Interviewer: This site on a Roadblock/LAMTOR2 domain-containing protein poses a mixed chemical problem: a strand edge with backbone groups to hydrogen-bond, an aromatic ring to cover, and polar side chains close by.

The target is: MNPSSRVPTDIATEAASTLAEYLELSLDKGKSLILVRTQGGNSNVYLGEPGEPDAELKRCAALQNSVVDAMLEATRSGLNELVIEGQTYRFVRTFAQVAEHGAVVFTPA

The starting minibinder, 71 residues long, is: MRVRIEVSDPNKTETKEVELKSEEELKEIVRKIFKEKFNPKLAEEFIEEMKGAISVKFQSKGNRLVIEILN

Co-folded model of the target and the binder:
Amino acid sequence: MNPSSRVPTDIATEAASTLAEYLELSLDKGKSLILVRTQGGNSNVYLGEPGEPDAELKRCAALQNSVVDAMLEATRSGLNELVIEGQTYRFVRTFAQVAEHGAVVFTPA
Amino acid sequence: MRVRIEVSDPNKTETKEVELKSEEELKEIVRKIFKEKFNPKLAEEFIEEMKGAISVKFQSKGNRLVIEILN
Repeated sequence: MNPSSRVPTDIATEAASTLAEYLELSLDKGKSLILVRTQGGNSNVYLGEPGEPDAELKRCAALQNSVVDAMLEATRSGLNELVIEGQTYRFVRTFAQVAEHGAVVFTPA
Repeated sequence: MRVRIEVSDPNKTETKEVELKSEEELKEIVRKIFKEKFNPKLAEEFIEEMKGAISVKFQSKGNRLVIEILN
């Protein structure tokens, strides 16, 4: 068996787990998750609201765009309900402009 | 196809329902709205968000666009 195939072929599982972790952080902080793609093939993850000044957005992480793409494949604009590792997550996916960039926003429902 | 289009700023919200012949006609309306009222560079990203969706919301500061597919 090829050990590396467990990591690359499991990108959808990684994306779901990662989204669940950030949705729980979002619930804990009472903020939305905001994903903004950068020029380097990654996306920045912020906690905040899309209408806030950029300086008030709290950067939590950077994710590879492949993980972000998998999150988008697993979700839809509007209301979502996902079961990840036995836990149900309800959230709304919307689109926003943050500075000069488009951003995908996940808000726990 | 029947759609509801809401365009808002902090002072007012304008809403209309329109009957359209195709998704392509909706995309052209969205492109026009972004060109006139928002950042034109984001029109295609918003159009991508509309795929497979019943309701899509865009927000930029105090301005908002909502597209709802009413069928």

How do they meet?

Designer: Every structure and outcome here is computed, not measured. The binder's third strand pairs with the target's strand, with Lys57 and Gln59 making backbone hydrogen bonds. From the binder's second helix, Glu45, Phe46 and Glu49 surround target Phe95, while Leu42 rests against target Gln97, His101 and Gly102.

Interviewer: Each replacement I name is in the binder, made on the best design so far. With Phe58 to Tyr, would it hold the target more firmly?

Designer: No, less firmly, by prediction. On the third strand, Phe58 lies against target Phe95, Ala96 and Gln97. Tyrosine keeps the first two contacts and hydrogen-bonds to Gln97. That bond may not repay the cost of taking its hydroxyl out of water.

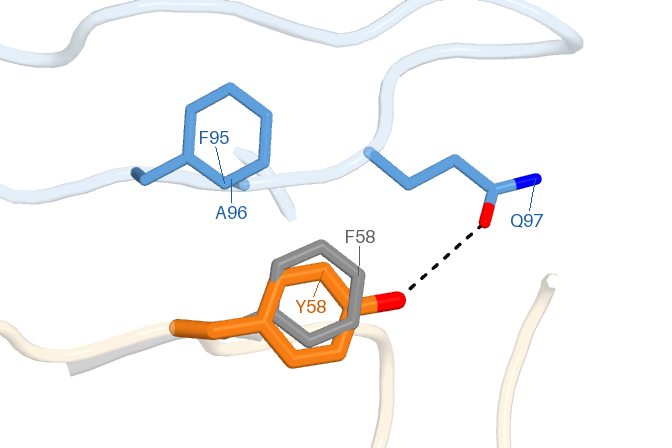
Phe58 to Tyr beside target Phe95, Ala96 and Gln97, with the old side chain gray, the new one orange and target residues blue. Here and below, any dashes link polar atoms that lie close in one sampled model; the text follows the consensus of the predictions, so the two can differ.

Interviewer: Is Leu42 to Asn with Phe58 to Ala bad news for binding?

Designer: Yes, predicted binding suffers, and the mutant has no reliable placement on the target. Both original side chains touch target Gln97. Making one polar and trimming the other to a methyl plausibly undoes that packing, though I can't divide the blame.

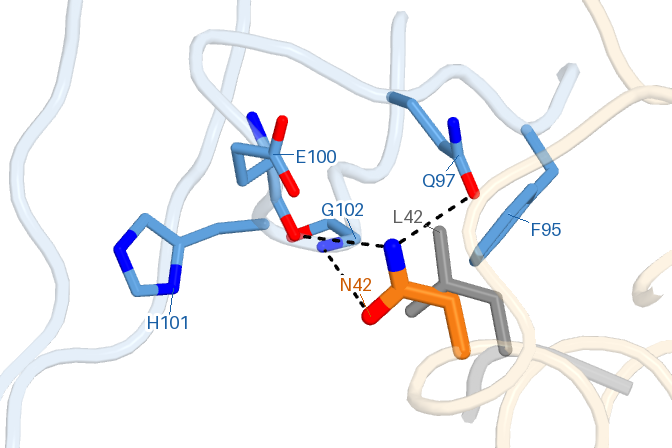
Leu42 to Asn, with target Phe95, Gln97, His101 and Gly102.

Interviewer: Does Leu42 to Arg alone retain, exceed or fall short of the starting design's binding?

Designer: It is predicted to fall far short, with no trustworthy bound arrangement. A long, charged side chain probably fits poorly where the compact leucine meets target Gln97, His101 and Gly102.

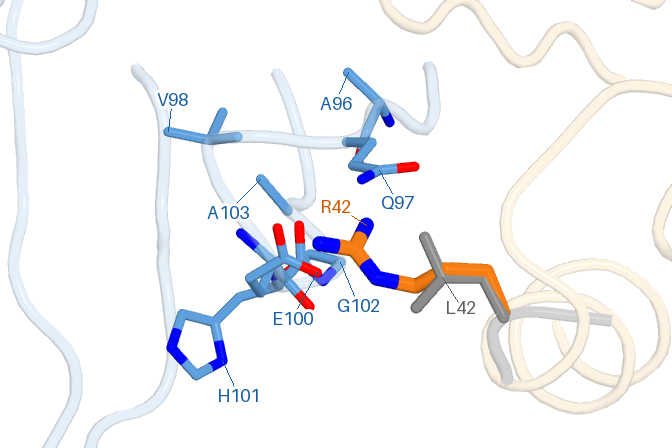
Leu42 to Arg laid onto the earlier design's pose, near target Gln97, Glu100, His101 and Gly102.

Interviewer: True or false: Asn39 to Arg with Glu49 to Gly would cost some binding.

Designer: True, the predicted loss is large, and how this mutant docks is uncertain. Asn39, in a loop, only grazes target Gln97 and Glu100. Glu49 forms a salt bridge with target Arg93 and covers Phe95. Glycine has no side chain for either job and can loosen a helix, but the new arginine may also contribute.

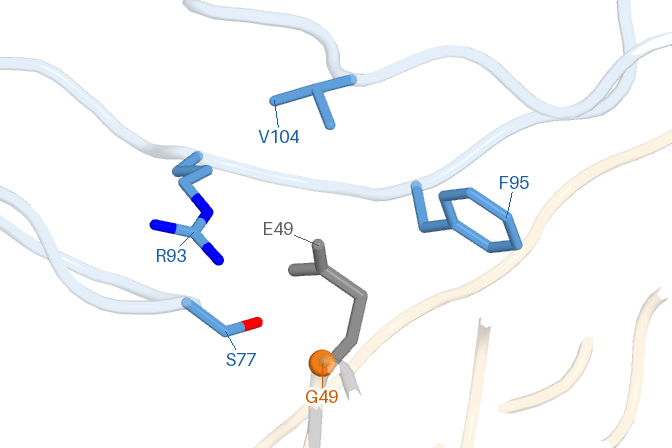
Glu49 to Gly laid onto the earlier design's pose, near target Ser77, Arg93, Phe95 and Val104.

Interviewer: Is binding worse or better with Leu42 to Met and Glu49 to Phe?

Designer: Far worse in the prediction, with no dependable structure to inspect. Methionine reshapes the side chain facing target His101, and phenylalanine cannot form the salt bridge to target Arg93. Hydrophobic character at both helix positions is apparently not enough.

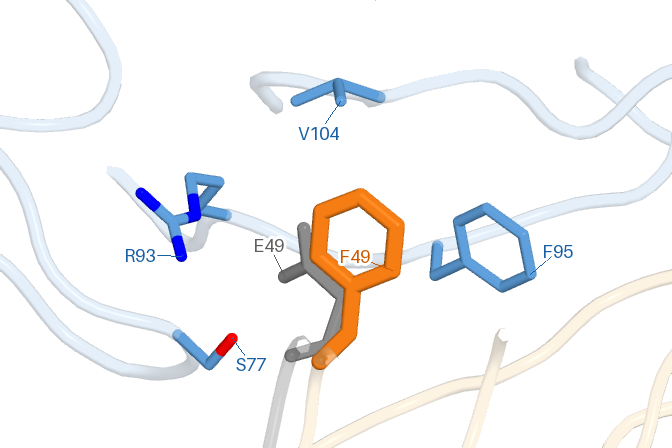
Glu49 to Phe, with target Ser77, Arg93, Phe95 and Val104.

Interviewer: Give me a call on Glu49 to Leu with Ala53 to Gly: keep, cut or indifferent?

Designer: Indifferent; predicted binding is about flat, so the starting design stays. Leu49 gives up the salt bridge but contacts target Leu72, Phe95 and Val104, with a backbone hydrogen bond to Arg93. The wider nonpolar contact may offset the lost charge pair. Loop position 53 just brushes target Ser77 either way.

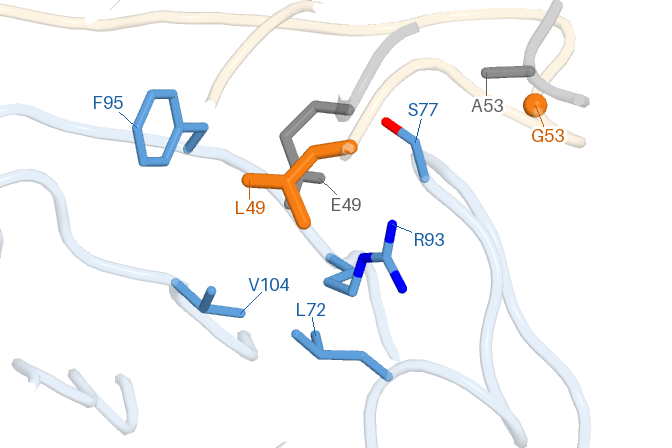
Glu49 to Leu and Ala53 to Gly, with target Leu72, Ser77, Arg93, Phe95 and Val104.

Interviewer: Would Val56 to Ser give the binder a firmer hold?

Designer: Yes, a far firmer predicted hold, and this becomes the best design so far. On the third strand, valine presses a nonpolar group against Ser77 in a target loop. Serine hydrogen-bonds to it instead. The likely benefit is that a polar target residue now has a small polar partner.

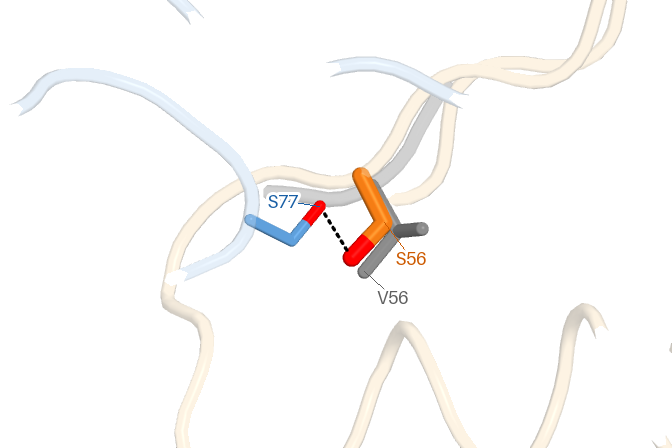
Val56 to Ser, with target Ser77.

Interviewer: Frankly, is Ile29 to Leu with Glu45 to Gly bad news?

Designer: Yes, modelled binding suffers. Position 29, in the first helix, makes no lasting target contact in either form. Gly45 loses most of the glutamate's contact with target Phe95, although binder Ser60 gains a hydrogen bond to target Gln97. Uncovering the ring or unsettling the binder's fold could explain the drop.

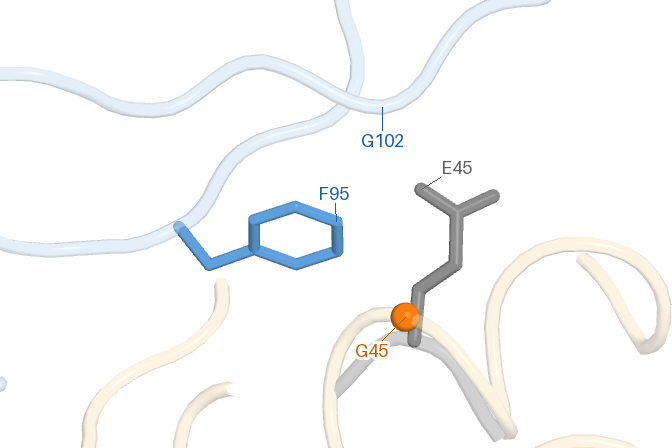
Glu45 to Gly, with target Phe95 and Gly102.

Interviewer: Does Glu49 to Phe with Phe58 to Leu match, exceed or fall short of the best design so far?

Designer: It falls far short in predicted binding, and no convincing complex emerges. The pair removes both the charge facing target Arg93 and the ring lying along target Phe95, Ala96 and Gln97. Either loss could matter.

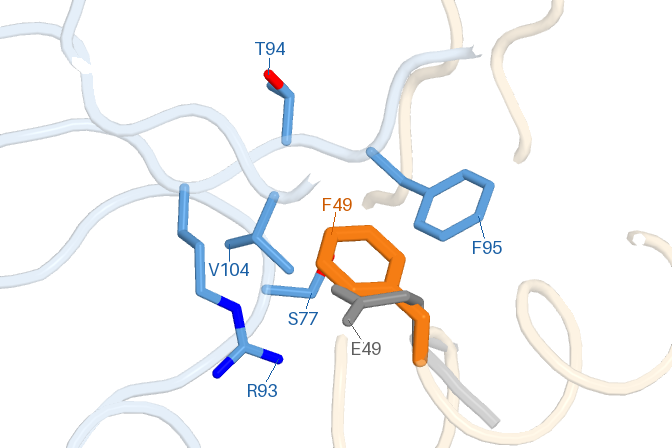
Glu49 to Phe, with target Arg93, Thr94, Phe95 and Val104.

Interviewer: True or false: Ser55 to Ile with Gln59 to Phe would sacrifice some binding.

Designer: True, predicted binding drops. Both sit on the third strand. Position 55 still only skims target Ser77 and Gly78. Phe59 keeps the glutamine's contact with target Pro50 and its backbone bonds to Phe95 and Gln97, and adds contact with Thr94. Binder Ser60 also bonds to target Gln97. These contacts don't explain the loss.

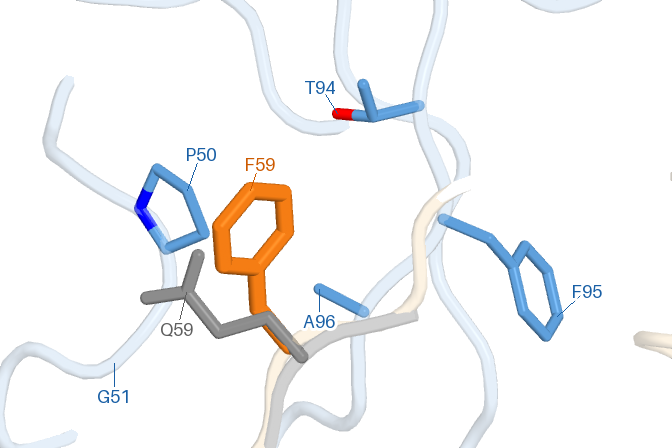
Gln59 to Phe, with target Pro50, Gly51, Thr94 and Phe95.

Interviewer: Worse or better with Asn39 to Gln and Phe58 to Tyr?

Designer: Worse, as modelled. The longer Gln39 now rests on target Gln97, and binder Tyr58 and Ser60 both hydrogen-bond to that residue. The result is consistent with tyrosine's earlier loss on its own, and suggests that extra bonds here need not pay off.

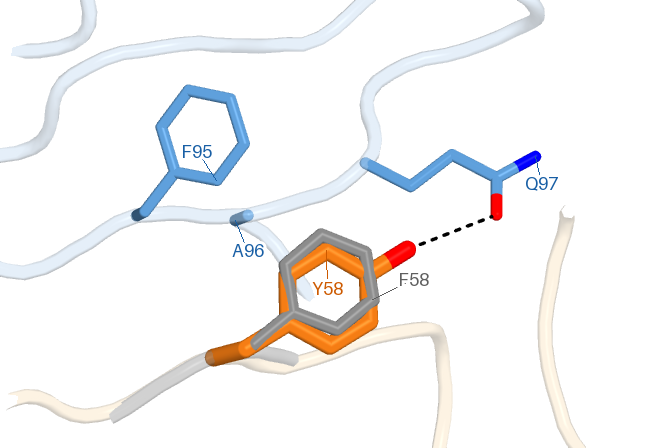
Phe58 to Tyr, with target Phe95, Ala96 and Gln97.

Interviewer: Keep, cut or indifferent on Glu49 to Ile with Ser60 to Gln?

Designer: Cut; predicted binding worsens greatly, and the binder's placement is unresolved. Isoleucine cannot pair with target Arg93, and its branching near the backbone suits helices less well than leucine's shape. Glutamine adds bulk on the strand, where Ser60 lightly touches target Gln97. Either could be responsible.

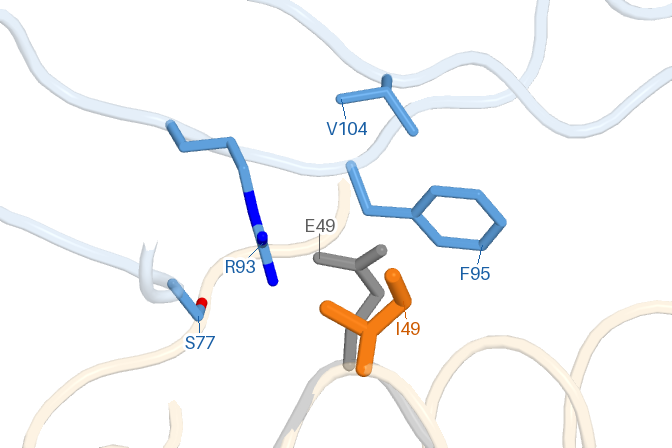
Glu49 to Ile, with target Ser77, Arg93, Phe95 and Val104.

Interviewer: With Gly52 to Glu and Phe58 to Leu, would the binder grip more firmly?

Designer: No, much less firmly, according to the prediction, which offers no reliable pose. Gly52 has no persistent target contact, though its loop may need glycine's flexibility. Leucine, for its part, may not reproduce the flat surface that Phe58 presents to the target strand.

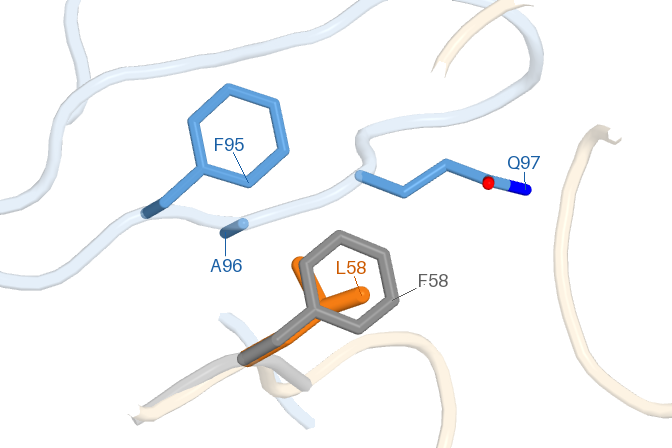
Phe58 to Leu, with target Phe95, Ala96 and Gln97.

Interviewer: Is Phe46 to Ile with Lys57 to Ser bad news for binding?

Designer: Yes, computed binding suffers badly. Yet Ile46 still touches target Phe95, Ser57 keeps the contact with target Thr94 and the backbone bond to Phe95, and binder Ser60 gains a bond to target Gln97. The contacts leave this unexplained, though losing the ring at 46 might weaken packing.

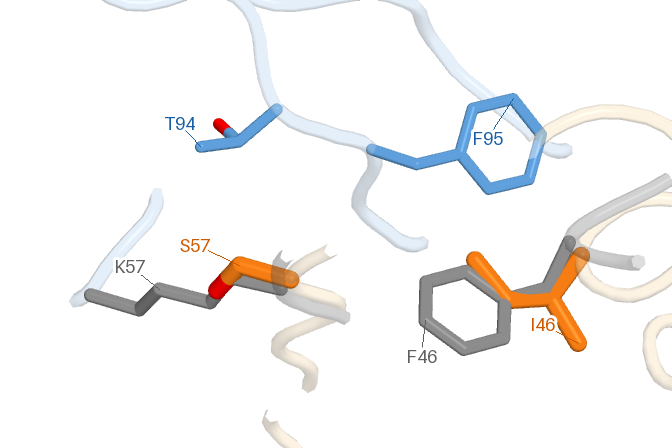
Lys57 to Ser and Phe46 to Ile, with target Thr94 and Phe95.

Interviewer: Does Glu49 to His with Lys57 to Glu retain, exceed or fall short of the current binding?

Designer: It exceeds it in the prediction, so both join Ser56 in the best design so far. His49 trades the salt bridge for a backbone hydrogen bond to target Arg93 and reaches Leu72 and Val104 as well as Phe95. Glu57 keeps lysine's contacts with target Thr94 and Phe95. Leu49 makes the same contacts as histidine in a mutant with no gain, so histidine's polar ring or the charge reversal at 57 may matter.

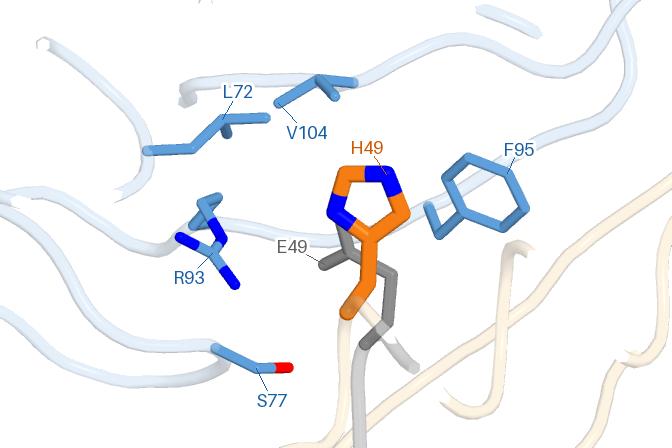
Glu49 to His, with target Leu72, Arg93, Phe95 and Val104.

Interviewer: True or false: Ser55 to Leu with Gln59 to Tyr would cost binding.

Designer: True, some predicted binding is lost. Leu55 gains a backbone hydrogen bond to target Ser77. Tyr59 preserves the strand pairing but loses glutamine's contacts with target Pro50 and Ala96. Binder His49 also shifts from target Leu72 toward Ser77 and Arg93. The lost packing may outweigh the additions.

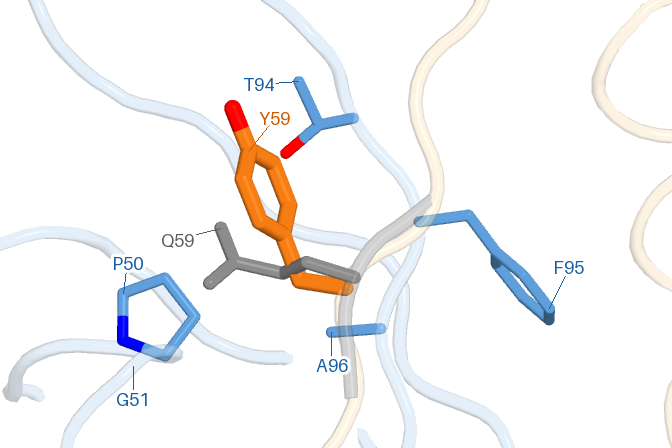
Gln59 to Tyr, with target Pro50, Gly51, Phe95 and Ala96.

Interviewer: Is binding worse or better with His49 to Tyr and Phe58 to Pro?

Designer: Far worse by prediction, without a credible docked structure. Proline removes the aromatic ring and lacks a backbone amide hydrogen, so it probably distorts the pairing strand. Tyrosine may also be too large for histidine's place beside target Leu72, Phe95 and Val104.

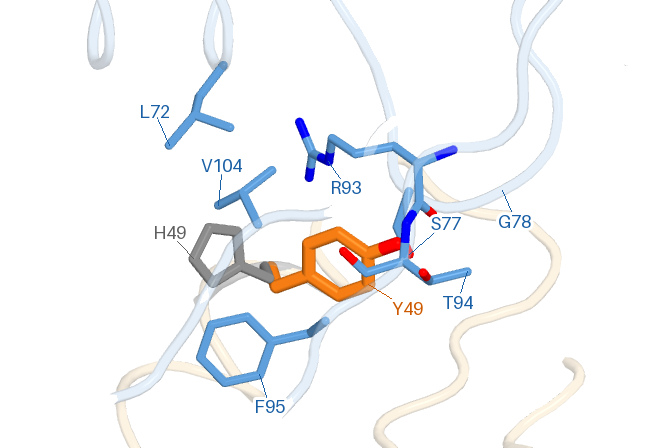
His49 to Tyr laid onto the earlier design's pose, near target Leu72, Arg93, Phe95 and Val104.

Interviewer: Your call on Ala53 to Gly with Gln59 to Tyr: keep, cut or indifferent?

Designer: Keep both; predicted binding improves. Gly53 eases away from target Ser77, which alanine was touching. Tyr59 lies against target Pro50 and Gly51, giving up Ala96 while keeping its backbone bonds. A more flexible loop may help the ring settle there. Each replacement appears earlier in a pair that brings no gain, so neither earns sole credit.

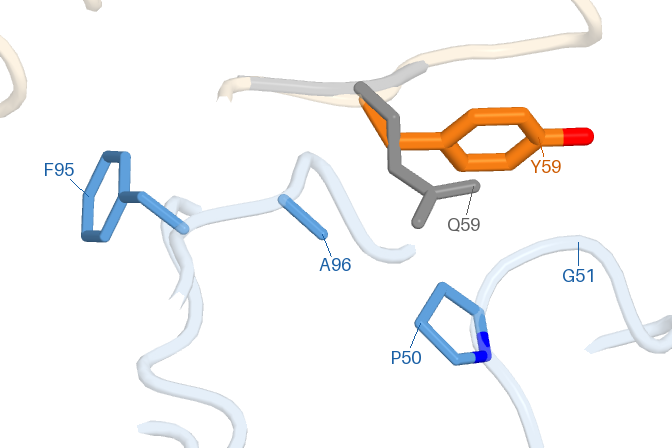
Gln59 to Tyr, with target Pro50, Gly51, Phe95 and Ala96.

Interviewer: Which design is best overall?

Designer: The one carrying His49, Gly53, Ser56, Glu57 and Tyr59: MRVRIEVSDPNKTETKEVELKSEEELKEIVRKIFKEKFNPKLAEEFIEHMKGGISSEFYSKGNRLVIEILN

It is predicted to bind far better than the start, with a confidently modelled interface.

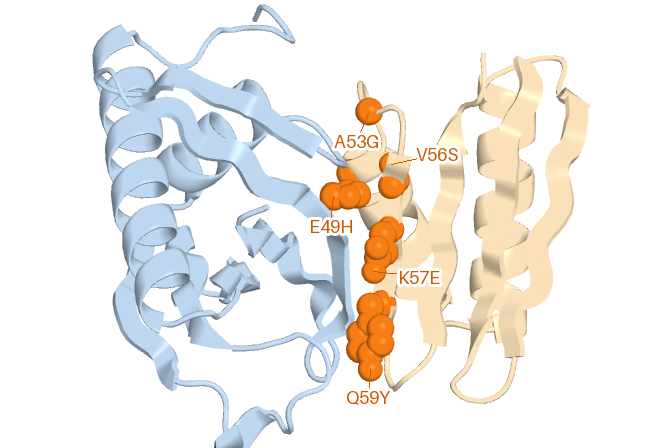
The final complex, with the target pale blue, the binder pale orange and side chains that differ from the start as orange spheres.

Interviewer: What does this target want from a binder?

Designer: The predictions favor a strand paired with target Phe95 and Gln97 through the backbone of binder positions 57 and 59, supported by nonpolar packing from Leu42, Phe46 and Phe58, with Glu45 helping cover the target's ring. The clearest single gain comes from a small hydrogen-bonding side chain at 56, facing target Ser77. In combination, they also favor histidine at 49 with glutamate at 57, and glycine at 53 with tyrosine at 59 against target Pro50 and Gly51.

They disfavor arginine at 42 and tyrosine at 58. On the less certain evidence of paired replacements, they also argue against glycine in the contact helix, losing the rings at 46 or 58, bulky nonpolar residues at 55, and phenylalanine, tyrosine or isoleucine at 49.